# Reading a minibinder's interface with endoribonuclease L-PSP

The binder covers a surface of endoribonuclease L-PSP where an exposed strand runs beside a helix, with nonpolar side chains between them and polar or charged ones around the rim.

Target sequence: MLELFYLLLGSTGGWDPNTFEFNTEINAQIDQAFENVDRNLKDAGGKGWSQVFRVNSYHVPINNEALQAMVRNFKKWMPNHKPLWTCVGVTRLGEDDMRVEIEVVALDEPGVGDKN

Starting minibinder, 74 residues: NKELLEELYRQLERMLDLYPNASIIIVALQDDDGDFTVYAYDRKTGKVYIYEVSEEGTKYLGEMTLEELKEFLR

Backbone model:
Amino acid sequence: MLELFYLLLGSTGGWDPNTFEFNTEINAQIDQAFENVDRNLKDAGGKGWSQVFRVNSYHVPINNEALQAMVRNFKKWMPNHKPLWTCVGVTRLGEDDMRVEIEVVALDEPGVGDKN
Amino acid sequence: NKELLEELYRQLERMLDLYPNASIIIVALQDDDGDFTVYAYDRKTGKVYIYEVSEEGTKYLGEMTLEELKEFLR
């Protein structure tokens, strides 16, 4: 029997959700960006990072510290599966203090949001 | 598996087309320990640089041309 899946698309920067400011220390900003993606996916009716199979990230700058912070967060948020990851170094994102943006694609199974 | 590796190369090609001004484009495969093998294409040199990246550090593994990467991934 065929199962229906919904695609959830999430994209966010690493802004503080209460102040909308960026911590320009890259580890903190990347940690916050992962928290923000989780929130956005759950707000859309999903289960968060556990449903993500593709991650695209954009960095200012792309460097070893940023990549290492991304790997730390992949291990924290997705310990039980392995998404495809691509990244791009860019010269500027949507805000001057924005150092990371993360775009995800997730599969959401039918019936998950039937209580709503 | 072969299907995942082919998708990774197609994604690299797509990102190269989408971001013609980006100096570095990376595609990465996760291993069973949660670390990534990173294939970093540098537009200035025309080469793909290969690293193993963990939360603790980065290890250079080598470099190849884009064509060599295509053949390696097939």

The binder's first strand pairs with the target's strand through backbone hydrogen bonds. All structures and outcomes here are computed predictions, plausible but unconfirmed by measurement. Each mutant is made from the best design so far and compared with it, and edits always name binder residues.

## 1. Y19F and Q30L

Problem: Do Y19F and Q30L improve or worsen predicted binding?

Solution: They worsen it greatly. Binder loop residue Y19 originally rests against target Y58 and V88 and hydrogen-bonds to Y58, while Q30 lies against target K82. The mutant cannot be placed reliably. Both edits remove polar groups, and either loss could matter.

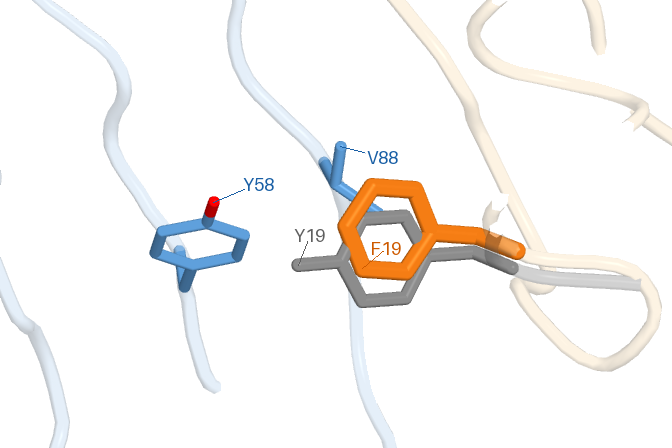
Y19F beside target Y58 and V88, with the old side chain gray, the new one orange and target residues blue. Here and below, any dashes link polar atoms that lie close in one sampled model; the text counts only contacts that most of the models share.

## 2. D31E and F36W

Problem: How does the mutant with D31E and F36W compare with the starting design in predicted affinity?

Solution: It does better, and both edits carry forward. On the binder's second strand, W36 keeps phenylalanine's contacts with target V71, F74 and W85 and also reaches P83. Position 31 only grazes target K82 either way. The larger ring plausibly fills this nonpolar patch better, though its effect is not isolated. The gain comes despite binder E7 losing its salt bridge to target R54, and binder I25 its contact with target V88.

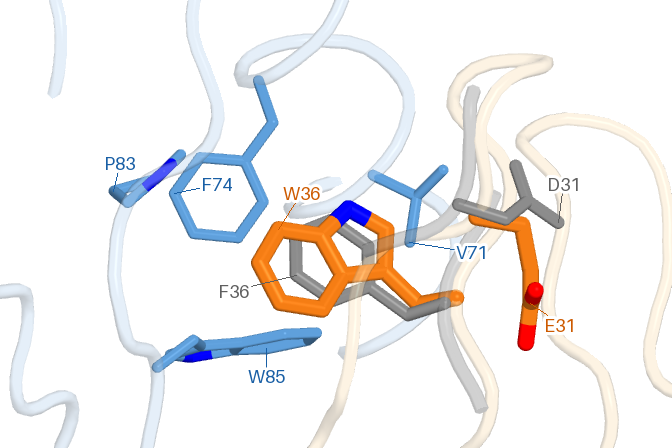
F36W and D31E with target V71, F74, P83 and W85.

## 3. V53W and E55S

Problem: True or false: V53W and E55S change modelled binding very little.

Solution: False; it deteriorates sharply, leaving no dependable bound arrangement. Binder V53 had nestled against L67, Q68 and V71 on the target helix, and E55 had formed a salt bridge with target K75. Tryptophan may crowd the helix, while serine cannot supply the charge.

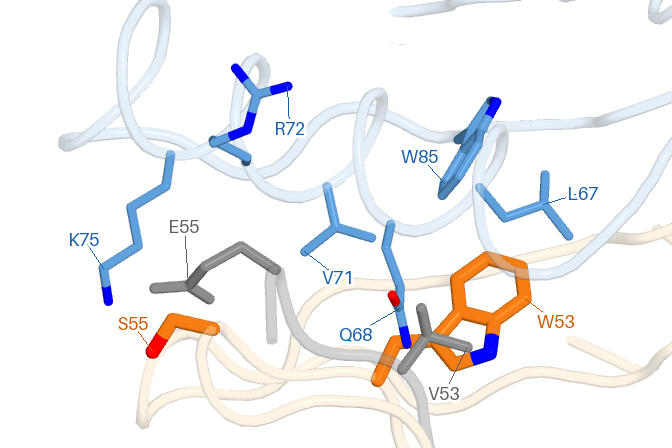
V53W and E55S with target L67, Q68, V71, R72, K75 and W85.

## 4. Q30K and S54Y

Problem: Pick the word for predicted binding with Q30K and S54Y: stronger or weaker?

Solution: Much weaker, and the binder's placement becomes uncertain. Q30 had leaned on target K82, so a lysine there may be repelled. Binder S54 had only skimmed target Q68 and V71, but a bulky tyrosine could also interfere.

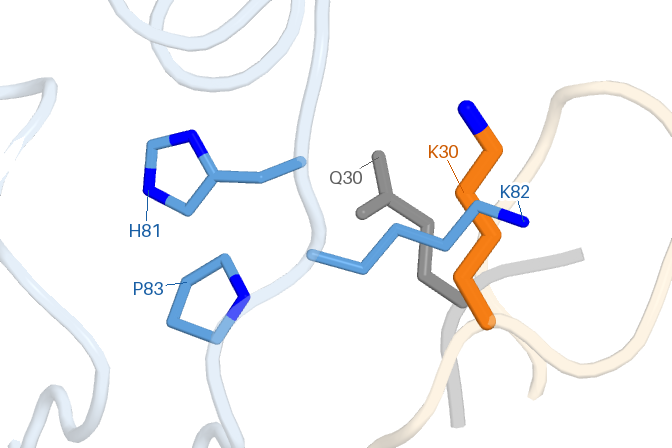
Q30K with target H81, K82 and P83.

## 5. Q30D and S54K

Problem: With Q30D and S54K, is the binder expected to become less sticky?

Solution: Yes, far less. D30 gains a salt bridge to target K82, but binder D32 loses its own. Binder E55 also loses its bridge to target K75, while K54 stays marginal. The neighboring aspartates may compete for one lysine, so a new charge pair need not be a net gain.

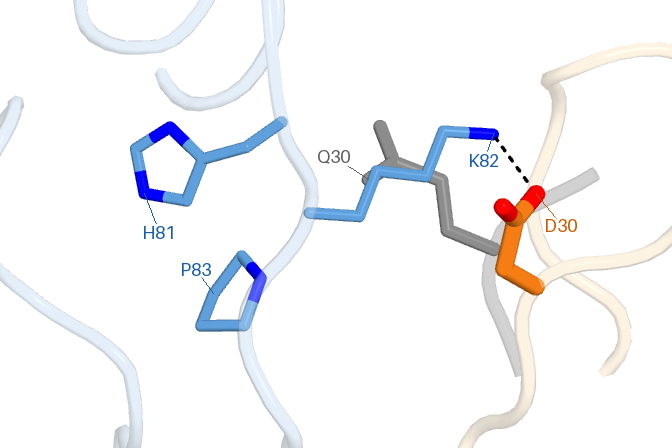
Q30D with target H81, K82 and P83.

## 6. Y19M and T58I

Problem: Can you tell whether Y19M and T58I improve or worsen computed binding?

Solution: They worsen it. M19 still touches target Y58 and V88 but lacks the hydrogen bond to Y58. On the binder's fourth strand, I58 contacts target N64, L67 and Q68 but gives up threonine's hydrogen bond to Q68. The extra nonpolar contact apparently fails to repay these losses.

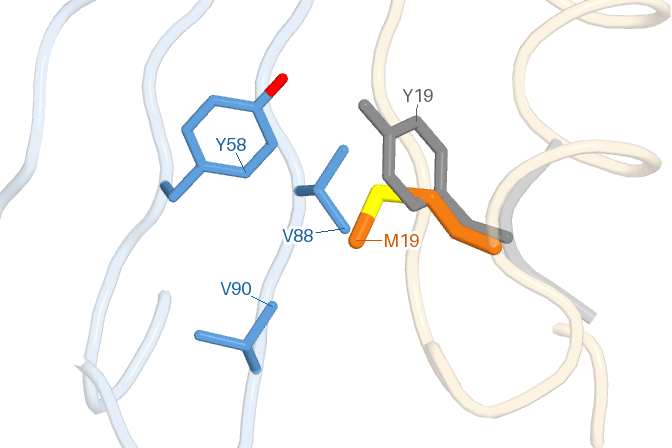
Y19M with target Y58, V88 and V90.

## 7. A28S and W36I

Problem: How does predicted affinity with A28S and W36I compare with the best design so far?

Solution: It falls far short. I36 retains target V71, F74 and W85 but no longer reaches P83. S28 keeps the backbone pairing with target W85 and adds a hydrogen bond to that backbone, yet loses alanine's snug contact. Both edits may weaken the nonpolar center.

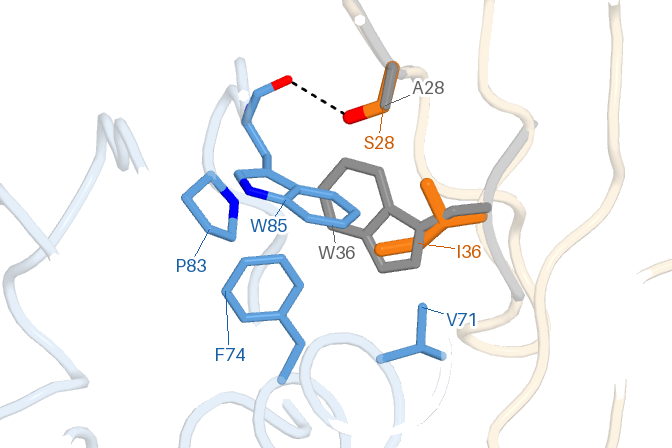
W36I and A28S with target V71, F74, P83 and W85.

## 8. D17K and N21D

Problem: True or false: D17K and N21D change predicted binding very little.

Solution: True, and they are not kept. Neither position 17, in the binder's first helix, nor loop position 21 has a lasting target contact before or after, which probably explains why their charges can change.

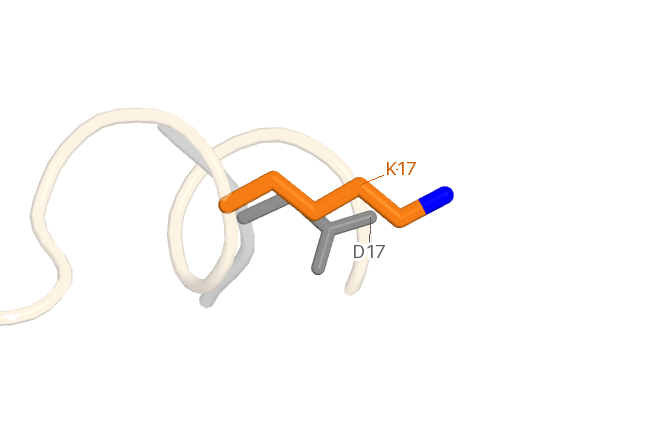
D17K, with no target residue near enough to draw.

## 9. V27I and T58R

Problem: Is modelled binding stronger or weaker with V27I and T58R?

Solution: Much weaker. R58 hydrogen-bonds to target N64 instead of Q68, and binder V53 also loses contact with Q68. Position 27 only brushes target W85 and T86 in either form. The long arginine may unsettle the fit along the helix, although V27I could contribute.

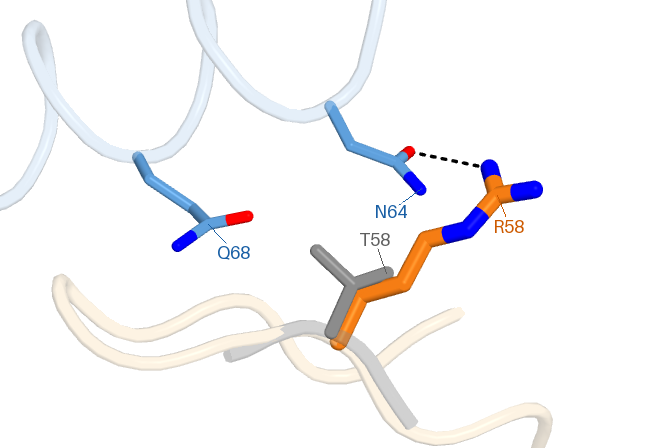
T58R with target N64 and Q68.

## 10. I25K and D33A

Problem: Are I25K and D33A predicted to make the binder less sticky?

Solution: Yes, markedly, and no convincing complex emerges. Binder I25 had scarcely met target C87, and D33 scarcely met target K75, so direct contacts explain little. A lysine in the nonpolar pairing strand might disturb the binder's own fold.

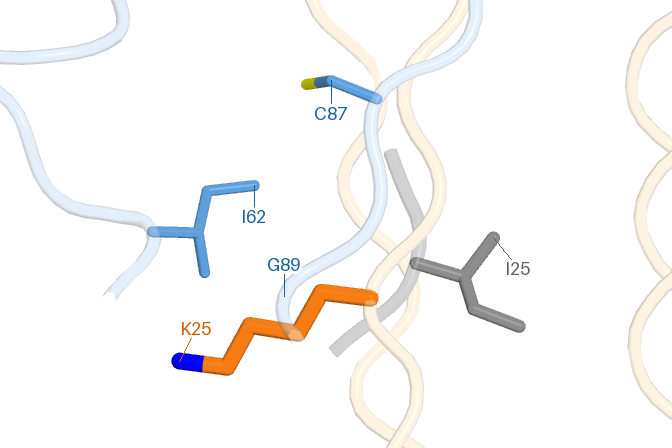
I25K with target I62, C87 and G89.

## 11. E56N and G57T

Problem: Do E56N and G57T improve or worsen predicted binding?

Solution: They improve it, and both join the best design so far. These loop positions only graze target Q68 before and after, so the contacts do not explain the gain. Replacing a flexible glycine may steady the loop between binder V53 and T58, or removing a charge may help.

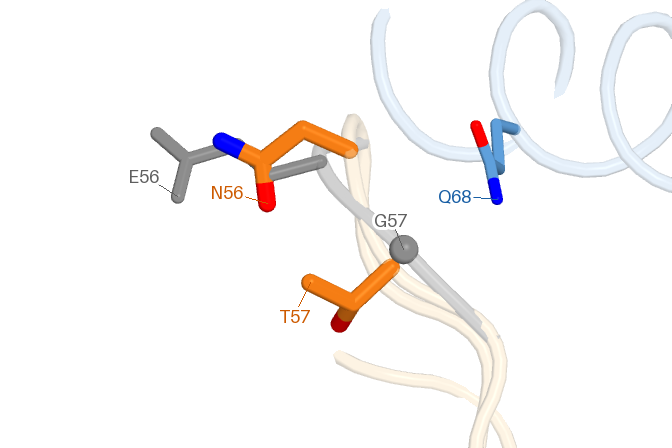
E56N and G57T with target Q68.

## 12. A28I and D32A

Problem: How does the mutant with A28I and D32A compare with the best design so far in computed affinity?

Solution: It falls far short, with no trustworthy placement. Binder A28 had sat against target W85 where the backbones pair, and a branched isoleucine may force them apart. D32A also removes the carboxylate that bridged to target K82.

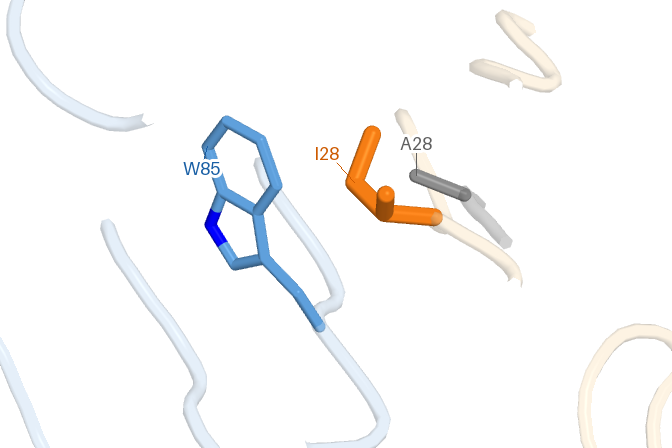
A28I with target W85.

## 13. D32P and E55R

Problem: True or false: D32P and E55R leave expected binding nearly unchanged.

Solution: False; it deteriorates severely, and the bound geometry is unresolved. Binder D32 and E55 had formed salt bridges with target K82 and K75, respectively. Proline removes one charge and constrains the loop, while arginine reverses the other, probably repelling target R72 and K75.

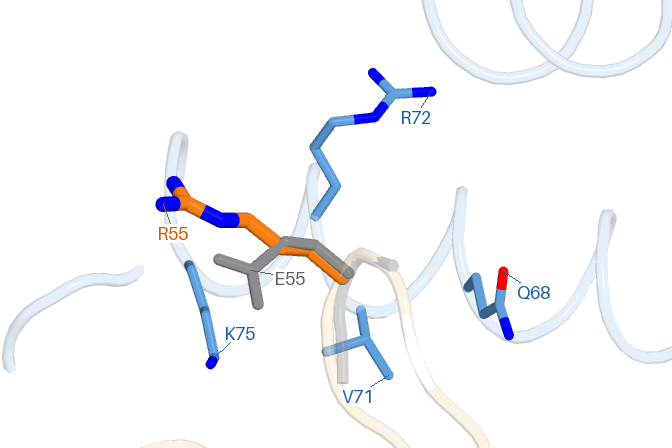
E55R with target Q68, V71, R72 and K75.

## 14. Q30V and E31Q

Problem: Which word fits predicted binding with Q30V and E31Q: stronger or weaker?

Solution: Weaker, by a wide margin. V30 still lies against target K82, and Q31 remains at its fringe, so the contacts offer no clear cause. Reduced polarity and negative charge near that lysine are possible reasons.

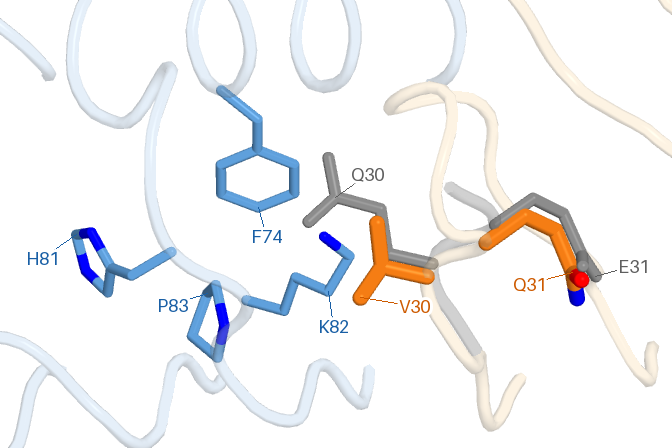
Q30V and E31Q with target F74, H81, K82 and P83.

## 15. G34Y and T58S

Problem: With G34Y and T58S, does the modelled binder become less sticky?

Solution: Yes, much less. S58 hydrogen-bonds to target N64 as well as Q68, but Y34 loses glycine's faint contact with target V71 and K75, and binder D32 loses its bridge to target K82. Replacing glycine may distort the turn that positions D32.

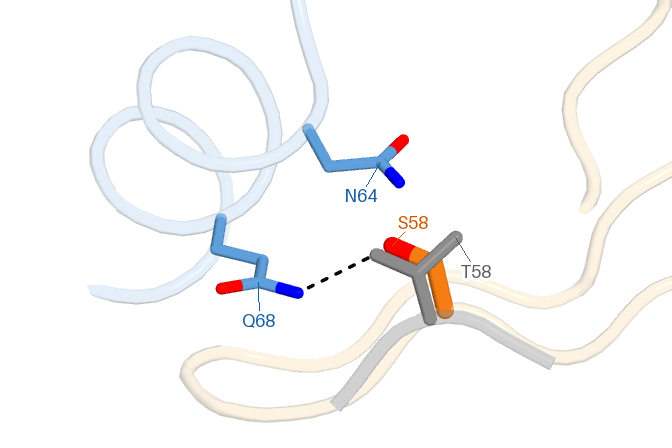
T58S with target N64 and Q68.

## 16. Q11S and I26F

Problem: How does predicted affinity with Q11S and I26F measure up to the best design so far?

Solution: It is far lower. In the binder's first helix, the short S11 hardly reaches target T86, where glutamine had rested. F26 preserves contact with target I62, L67 and C87 and the backbone bond to C87, though its ring may fit less comfortably. Binder E7 regains its bridge to target R54 without rescuing the mutant.

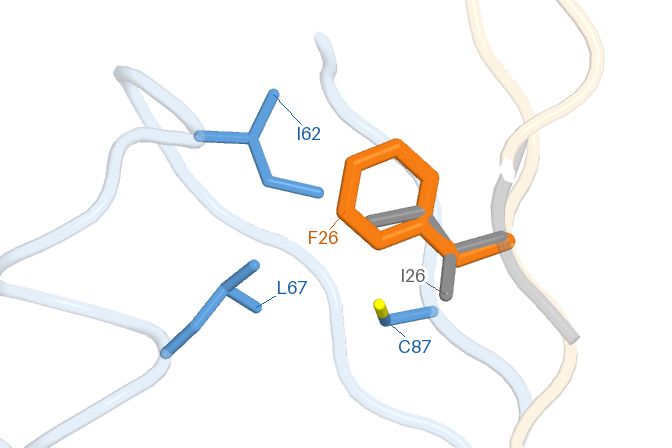
I26F with target I62, L67 and C87.

## 17. A22Y and T58S

Problem: Is computed binding stronger or weaker with A22Y and T58S?

Solution: Much weaker. Binder loop residue Y22 settles against target V88 and V90, where alanine made little contact, and S58 keeps threonine's interactions with target N64 and Q68. These contacts do not explain the drop. Mutant 15 shares T58S, so threonine's methyl group may matter, but both mutants also introduce a tyrosine.

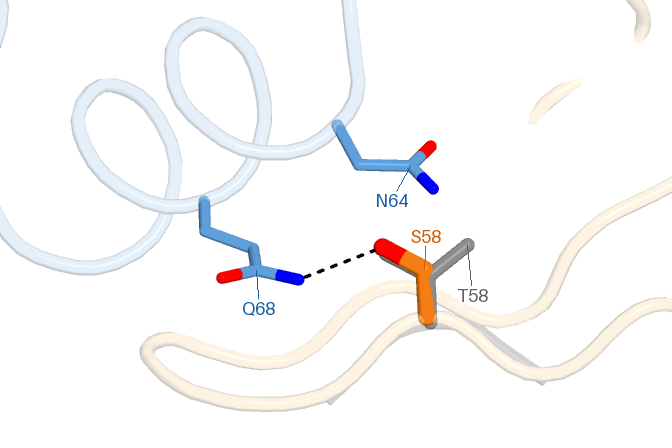
T58S with target N64 and Q68.

## The resulting design

The best design overall is mutant 11, which carries D31E, F36W, E56N and G57T. It is predicted to bind far better than the start, and its interface is modelled with confidence.

Final sequence: NKELLEELYRQLERMLDLYPNASIIIVALQEDDGDWTVYAYDRKTGKVYIYEVSENTTKYLGEMTLEELKEFLR

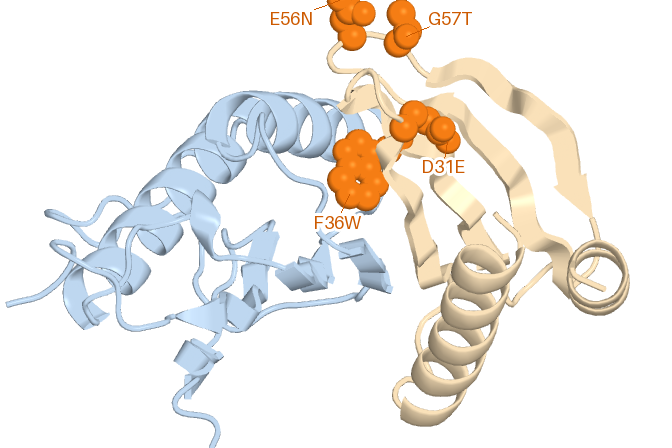
The final complex, with the target pale blue, the binder pale orange and side chains that differ from the start as orange spheres.

## What this target wants

Because edits come in pairs, preferences at single positions are inferences. The predictions favor a binder strand whose I24, I26 and A28 pair with the backbone of target G89, C87 and W85, with an aliphatic side chain at 26 and a small nonpolar one at 28. Beside it, they favor a large aromatic at 36 covering target V71, F74, P83 and W85, and a compact valine at 53 against the helix.

At the rim, the favored binder offers acids to lysines: D32 to target K82, and D35 and E55 to target K75. It keeps hydrogen bonds from Y19 to target Y58 and from T58 to target Q68, plus glutamines at 11 and 30 against target T86 and K82. It also has N56 and T57 in a loop with little direct contact.

The predictions argue against adding bulk at binder positions 26, 28, 34 or 53, putting charge at 25, shrinking W36, or trading away the rim's acids and hydrogen bonds, even in exchange for new contacts.